# Recognizing an exposed strand edge on PqqD

A phenylalanine lay beside an exposed strand edge on bacterial coenzyme PQQ synthesis protein D (PqqD), the target of this 76-residue minibinder. All structures and binding effects described here came from computation, not experiment.

Target sequence: MKLKDGLIYREEDSVIFDTEKGKLIELNESANEIIKRLNNKTKRQIIEELKCLYPDSLEEEIEKFFEEFISDARKEGIIYE

Starting binder sequence: MSLEDRVREALREAAKKFPEVSDDEVNIMSRIFARLLEENYEAKGINVVPYVEKLSLRPLSGGRYVISIPNPLKNQ

A model of the two together, with the target as the first chain:
């Protein structure tokens, strides 16, 4: 999974901007943690790191919000594969 | 009137349908979006003001939003 080429990601503002579509996508905290790892880590690595960040969450809950976010991101055209 | 002011007005109008969107969130996102519009369109000579007037707001899961204008690059 990779961010689409040409997007502008601003980690400090938790946003992605798509100049080709004229849209700004607001990220919540967990989505920002996923996006900042997306280009250089596998799904398994990202989920393991999310488990460390959210130790009170069950792994199944972490996997669910990961998949829901990835599904939304594919629909918005911000991730590839 | 600045681009940020124009974005803020349009975003405040679009956010009326979403009472959970606070004035502070509108102000923050308007500043961020206006800077990105300046850097990526106006710096290249594209006037975004007419497109900002048609700004829309759409929810994502997890209580977040997509802020969109009509694509300034397709107006040929």
């Amino acid at each position: 999974m990779k961010l689409k080429d040409g997007l502008i990601y601003r980690e400090e503002d938790s946003v992605i901007f798509d100049t080709e579509k004229g849209k700004l996508i607001e990220l919540n905290e967990s989505a920002n943690e996923i996006i900042k790892r997306l280009n250089n880590k596998t799904k398994r690595q990202i989920i393991e790191e999310l488990k460390c960040l959210y130790p009170d969450s069950l792994e199944e809950e972490i996997e669910k919000f990961f998949e829901e976010f990835i599904s939304d991101a594919r629909k918005e055209g911000i991730i590839y594969e | 009137m600045s681009l940020e002011d124009r974005v803020r007005e349009a975003l405040r109008e679009a956010a009326k349908k979403f009472p959970e969107v606070s004035d502070d969130e509108v102000n923050i996102m308007s500043r961020i979006f206006a800077r990105l519009l300046e850097e990526n369109y106006e710096a290249k000579g594209i006037n975004v003001v007419p497109y900002v007037e048609k700004l829309s707001l759409r929810p994502l899961s997890g209580g977040r939003y997509v802020i969109s204008i009509p694509n300034p690059l397709k107006n040929q």

The binder's second helix covered that phenylalanine, F17, while its second strand paired with target G22, L24 and E26. Each design was made from the best sequence so far, called the parent sequence, and compared with it.

## The loop beside target E20 and K21

Binder N71 hydrogen-bonded to the backbone of target E20 and rested against K21. With N71->D, predicted binding was much weaker. The aspartate only grazed those residues, and binder Y41 lost its packing on target F17 and T19. A carboxylate cannot donate a hydrogen bond and may have been repelled by E20.

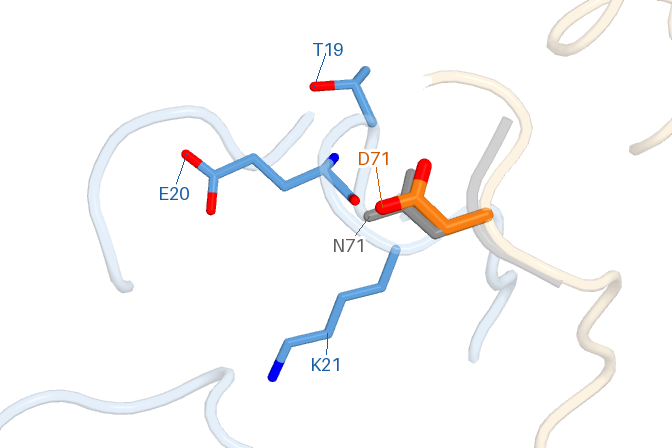
N71->D beside target T19, E20 and K21, with the old side chain in gray, the new one in orange and target residues in blue. Throughout, dashed lines are the polar contacts of just the one model drawn; the text goes by what most predictions agree on, which may be fewer bonds.

N71->S replaced the same amide with a hydroxyl. Predicted binding was stronger, and this design became the parent sequence. Serine kept both contacts, and binder R64 gained a salt bridge to target D72. A small, neutral donor may have fitted the loop more easily.

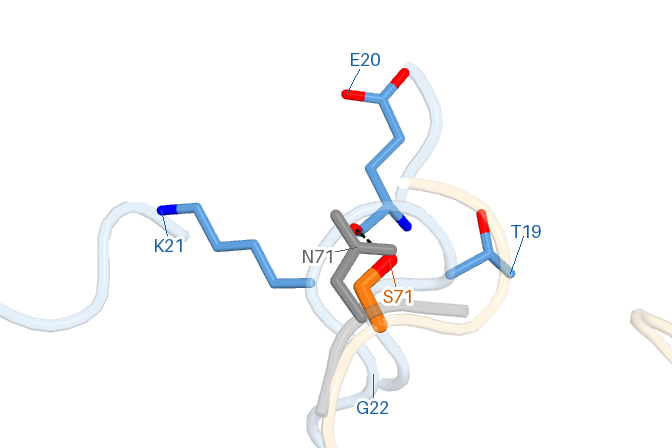
N71->S with target T19, E20, K21 and G22.

Y41->E/S71->Y altered that serine along with a helix tyrosine that lay on target F17 and T19 and hydrogen-bonded to the T19 backbone. The pair was predicted to be severely damaging. E41 found no lasting contact, and Y71 leaned on target K21 and G22 without bonding to E20. Either loss could have been responsible.

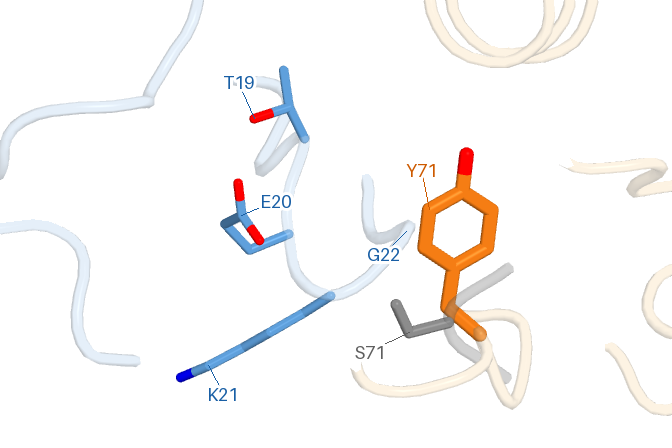
S71->Y with target T19, E20, K21 and G22.

## The strand at target G22

Binder I69 paired backbone to backbone with target G22 and packed against it. I69->T made predicted binding far weaker. The pairing survived and threonine added a hydrogen bond to the G22 backbone, but the packing disappeared. Glycine has no side chain, so its exposed backbone probably needed nonpolar cover from the binder.

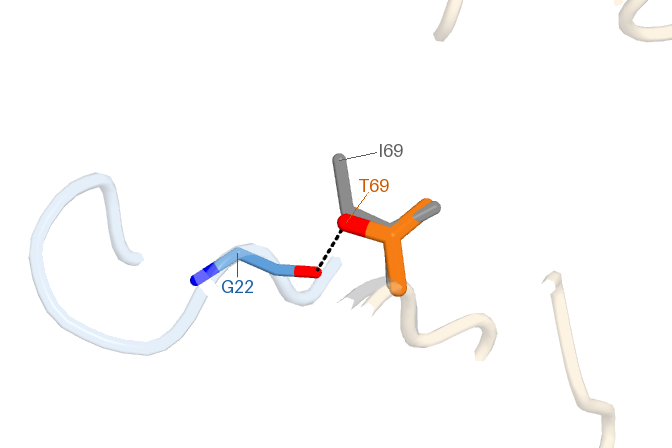
I69->T opposite target G22.

The same isoleucine was shortened further in I69->S, which was also predicted to be very damaging. Only the backbone pairing remained, again suggesting that pairing alone was insufficient.

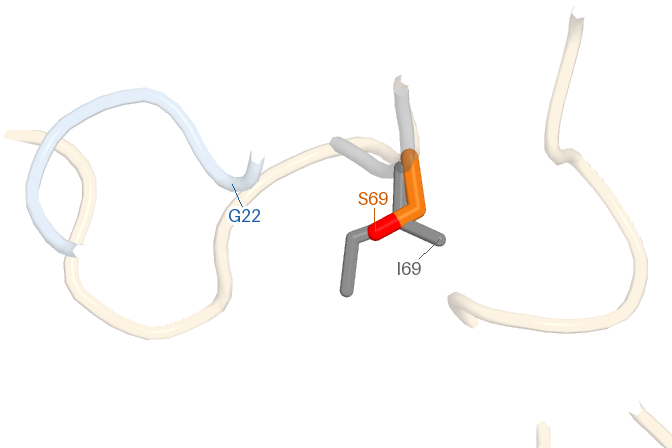
I69->S opposite target G22.

## The helix face and its neighboring strands

In I32->Y/R58->Q, the binder gave up an isoleucine that touched target D13 and V15, and an arginine that formed a salt bridge with target E76 near the like charge of K23. Predicted binding was weaker. Y32 touched only D13, and Q58 scarcely reached E76. The lost salt bridge was a plausible cause, though this design could not separate the changes.

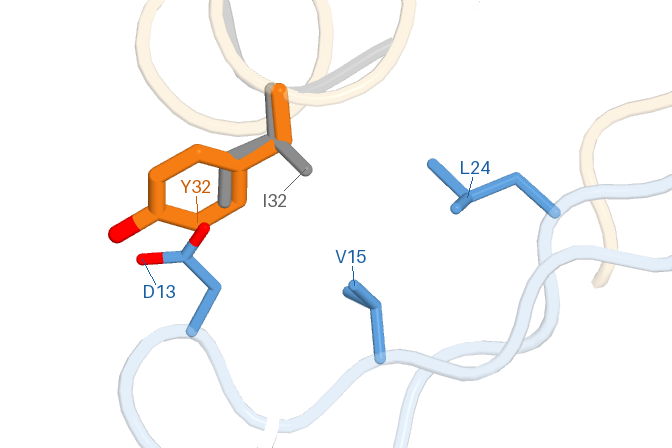
I32->Y with target D13, V15 and L24.

M29->Y put a ring where binder methionine had rested on target V15 and E26. The change was predicted to be tolerated, without benefit, and was not kept. Tyrosine covered the same residues, apparently doing the same job.

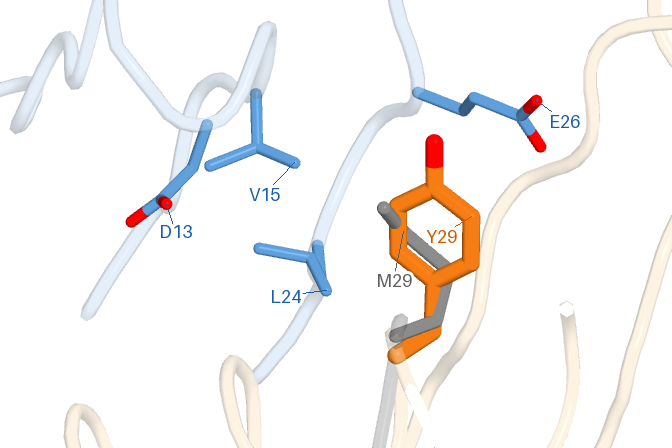
M29->Y with target D13, V15, L24 and E26.

I69->Y returned to the isoleucine covering target G22. Predicted binding was essentially unchanged, so isoleucine stayed. The ring preserved both packing and pairing at G22 and reached target F17, while binder R64 lost its salt bridge to D72. Continued cover of the glycine probably explained the tolerance.

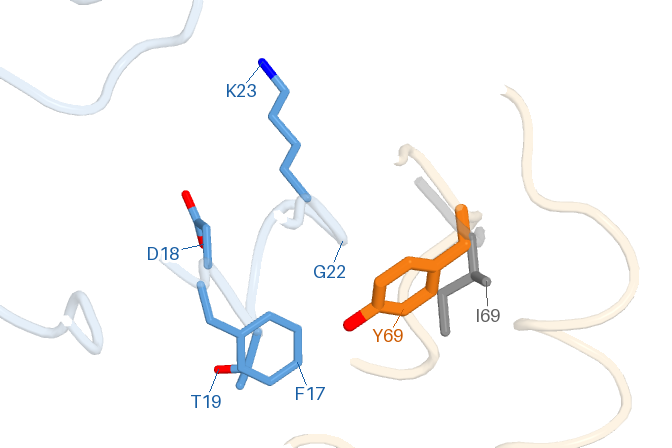
I69->Y with target F17, D18, T19, G22 and K23.

Binder R35 had no persistent target contact, and its neighbor L36 sat on target F17. R35->P/L36->F was predicted to be damaging, even though F36 spread across target I8, R10, V15, F17 and L24. Proline, which lacks a backbone NH, may have destabilized the helix.

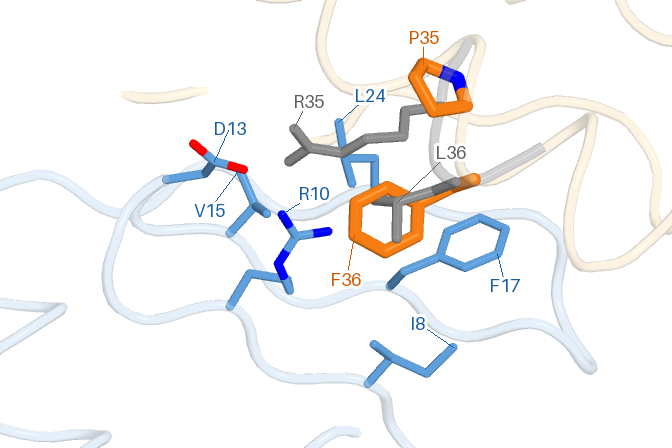
R35->P/L36->F with target I8, R10, D13, V15, F17 and L24.

V66->Y enlarged a binder strand residue nestled among target K23, I25 and E76. Predicted binding fell sharply. Tyrosine hydrogen-bonded to K23 and still touched K23 and I25, but no longer E76. The space seemed better suited to a compact, branched side chain.

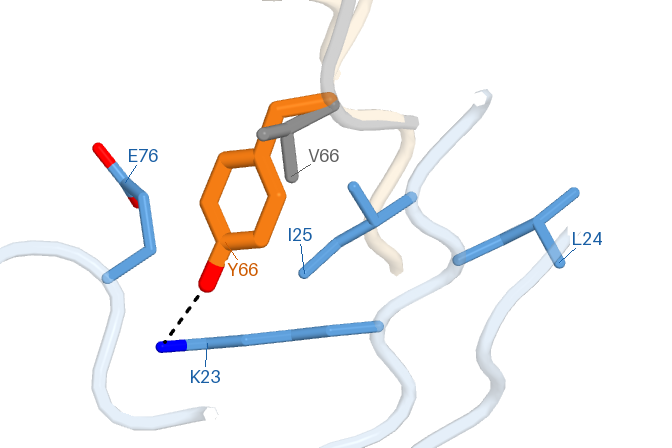
V66->Y with target K23, L24, I25 and E76.

L37->V shortened a binder leucine that only brushed target F17 in the parent sequence. Predicted binding held level, and the change was not adopted. Valine made no sustained contact, suggesting that this position contributed little directly.

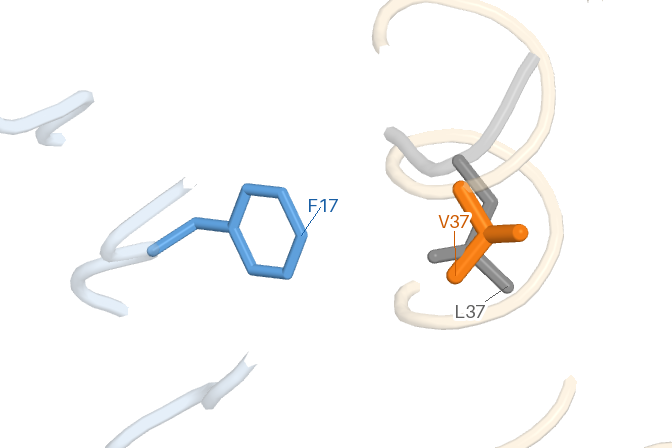
L37->V near target F17.

L36->F/N40->R changed two binder residues lying on target F17, of which N40 also touched T19. The combination was predicted to be tolerated but no better, leaving the parent sequence in place. F36 made the same broad contacts as before, while R40 packed on target I8 and F17 but approached the positive R10, possibly canceling a gain. The result pointed toward proline as the earlier liability, although L36->F was never tested alone.

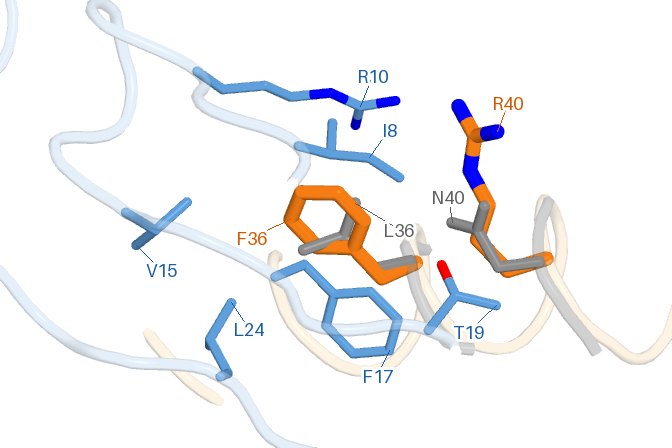
L36->F/N40->R with target I8, R10, V15, F17, T19 and L24.

## Around the paired strands

I69->L exchanged the isoleucine over target G22 for its isomer. Predicted binding was weaker. Leucine kept the backbone pairing but not the packing, and binder S71 lost its hold on target E20 and K21. Hydrophobicity alone seemed insufficient: only isoleucine and tyrosine had covered the glycine.

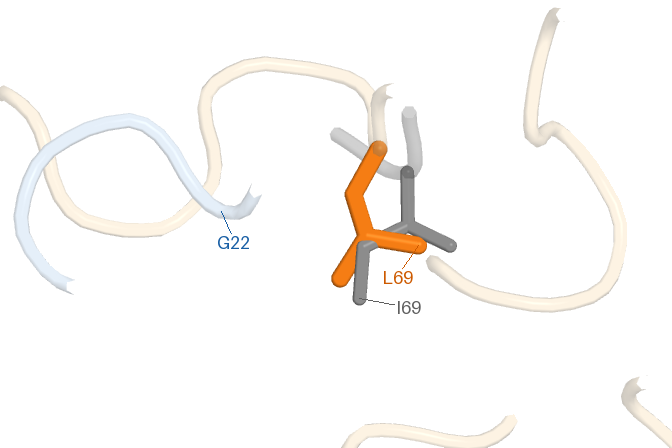
I69->L opposite target G22.

I32->Y by itself replaced the binder isoleucine on target D13 and V15. It made little difference to predicted binding and was not retained. Tyrosine again touched only D13, which implicated R58->Q and its lost salt bridge in the earlier paired design.

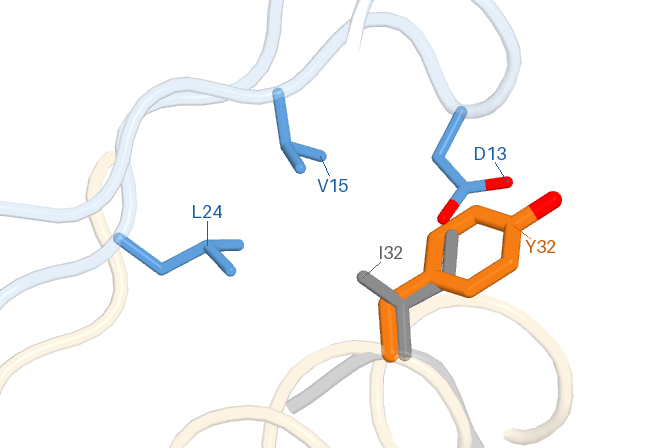
I32->Y alone, with target D13, V15 and L24.

Binder E25 sat close to another carboxylate, target E26. E25->W was predicted to be advantageous and joined the parent sequence. Tryptophan packed against E26 and hydrogen-bonded to it, while binder S61 gained contact with target E68. Replacing charge repulsion with a broad ring bearing an NH donor probably accounted for the gain.

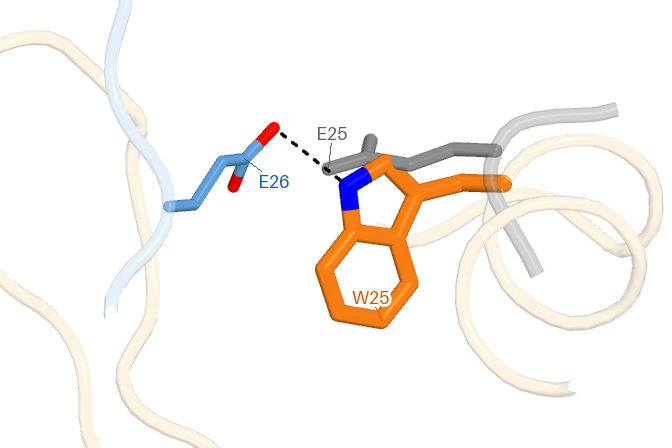
E25->W beside target E26.

## The loops and the target's helical flank

G62->Q/L73->I changed two binder loop residues with only glancing contacts, G62 with target N28 and L73 with target T19 and E20. Predicted binding was stronger, and both changes were carried forward. Q62 hydrogen-bonded to target N28, E68 and the F65 backbone, as suited an amide that can both donate and accept, and I73 settled against E20. Their separate contributions remained unknown.

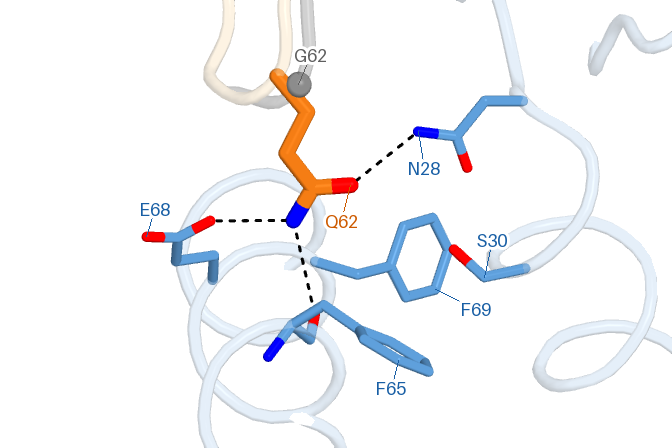
G62->Q with target N28, S30, F65, E68 and F69.

Binder F33 lay on target F17 and L24, and binder S61 hydrogen-bonded to target D72 through both side chain and backbone. With F33->Y/S61->K, predicted binding became much weaker. Y33 kept its packing and bonded to the target G22 backbone. K61 traded the hydrogen bonds for a salt bridge to D72, and neighboring Q62 lost its bonds to F65 and E68. Disruption of this polar network was a likely cause, but burying the new hydroxyl could also have been costly.

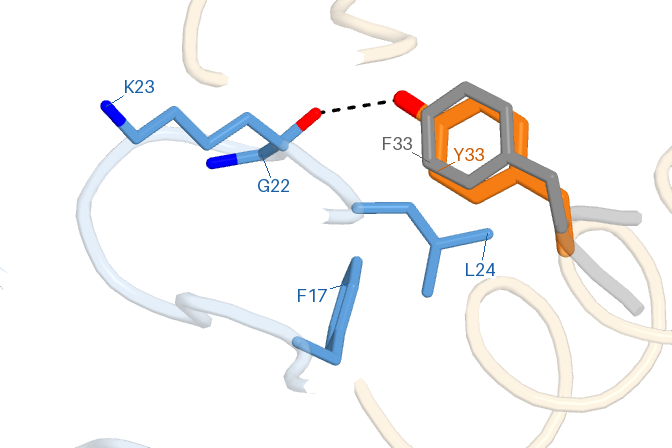
F33->Y with target F17, G22, K23 and L24.

## The surface around target F17 and L24

By this point binder L36 touched target R10 as well as F17. L36->Y left predicted binding about the same, and leucine was kept. Tyrosine additionally reached target I8, D13, V15 and L24 and hydrogen-bonded to D13. The contacts did not explain why such wide coverage brought no gain.

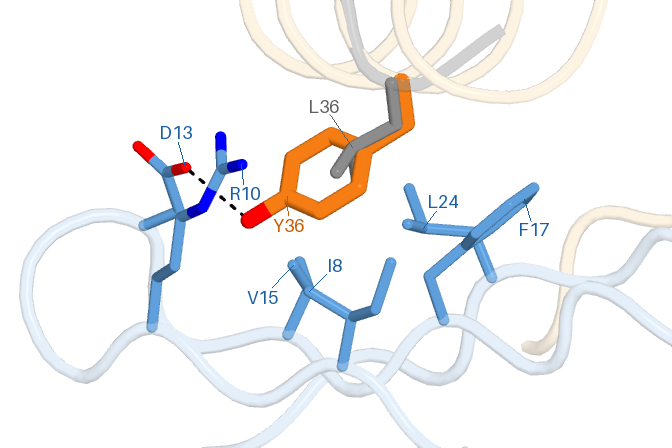
L36->Y with target I8, R10, D13, V15, F17 and L24.

M29->V/I67->F altered a binder methionine resting on target E26 and an isoleucine that both paired with and packed on target L24. This design was predicted to be damaging and was dropped. V29 lost E26 and hardly touched L24, while F67 preserved the isoleucine's contacts. Valine may have been too short, though crowding by the ring could not be excluded.

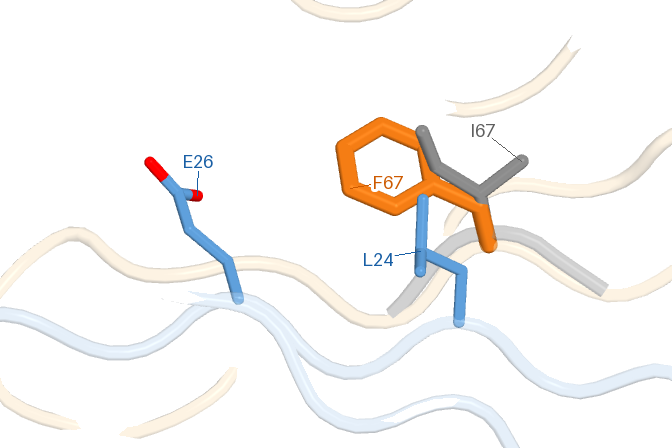
I67->F with target L24 and E26.

## What the PqqD surface favored

The best design combined E25->W/G62->Q/N71->S/L73->I. Its predicted binding was far stronger than that of the starting binder, and its interface was modelled with confidence.

Final binder sequence: MSLEDRVREALREAAKKFPEVSDDWVNIMSRIFARLLEENYEAKGINVVPYVEKLSLRPLSQGRYVISIPSPIKNQ

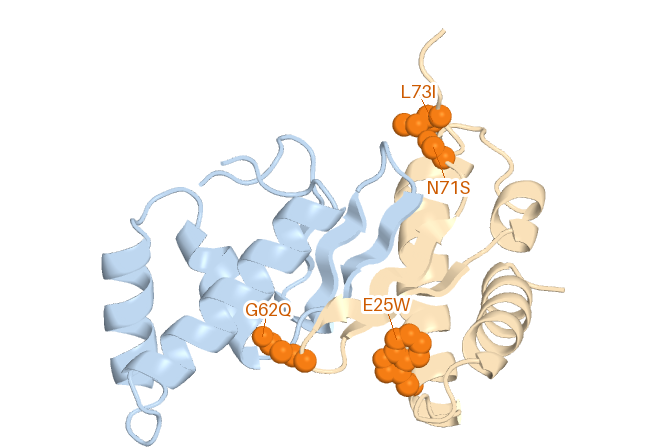
The final complex, with the target in pale blue, the binder in pale orange and side chains that differ from the start as orange spheres.

The predictions favored a binder strand paired through Y65, I67 and I69 with target E26, L24 and G22, with a compact valine at 66 and a side chain at 69 shaped to cover the glycine. On the helix, binder F33, L36, N40 and Y41 surrounded target F17. Aromatic rings were tolerated at binder positions 29, 32 and 36, but extra bulk there brought no predicted advantage.

At the acidic margins, the predictions favored tryptophan at binder 25 against target E26 and a small neutral donor at 71 for the E20 backbone. The best design also held R58 against target E76, S61 against D72 and Q62 between N28 and E68, with I73 on E20, although these positions were changed only in pairs.

The predictions disfavored acidic binder residues facing target E20 or E26, serine, threonine or leucine at 69, and tyrosine at 66. With less certainty, they also argued against proline within the helix, a short side chain at 29, and giving up Y41, R58 or S61.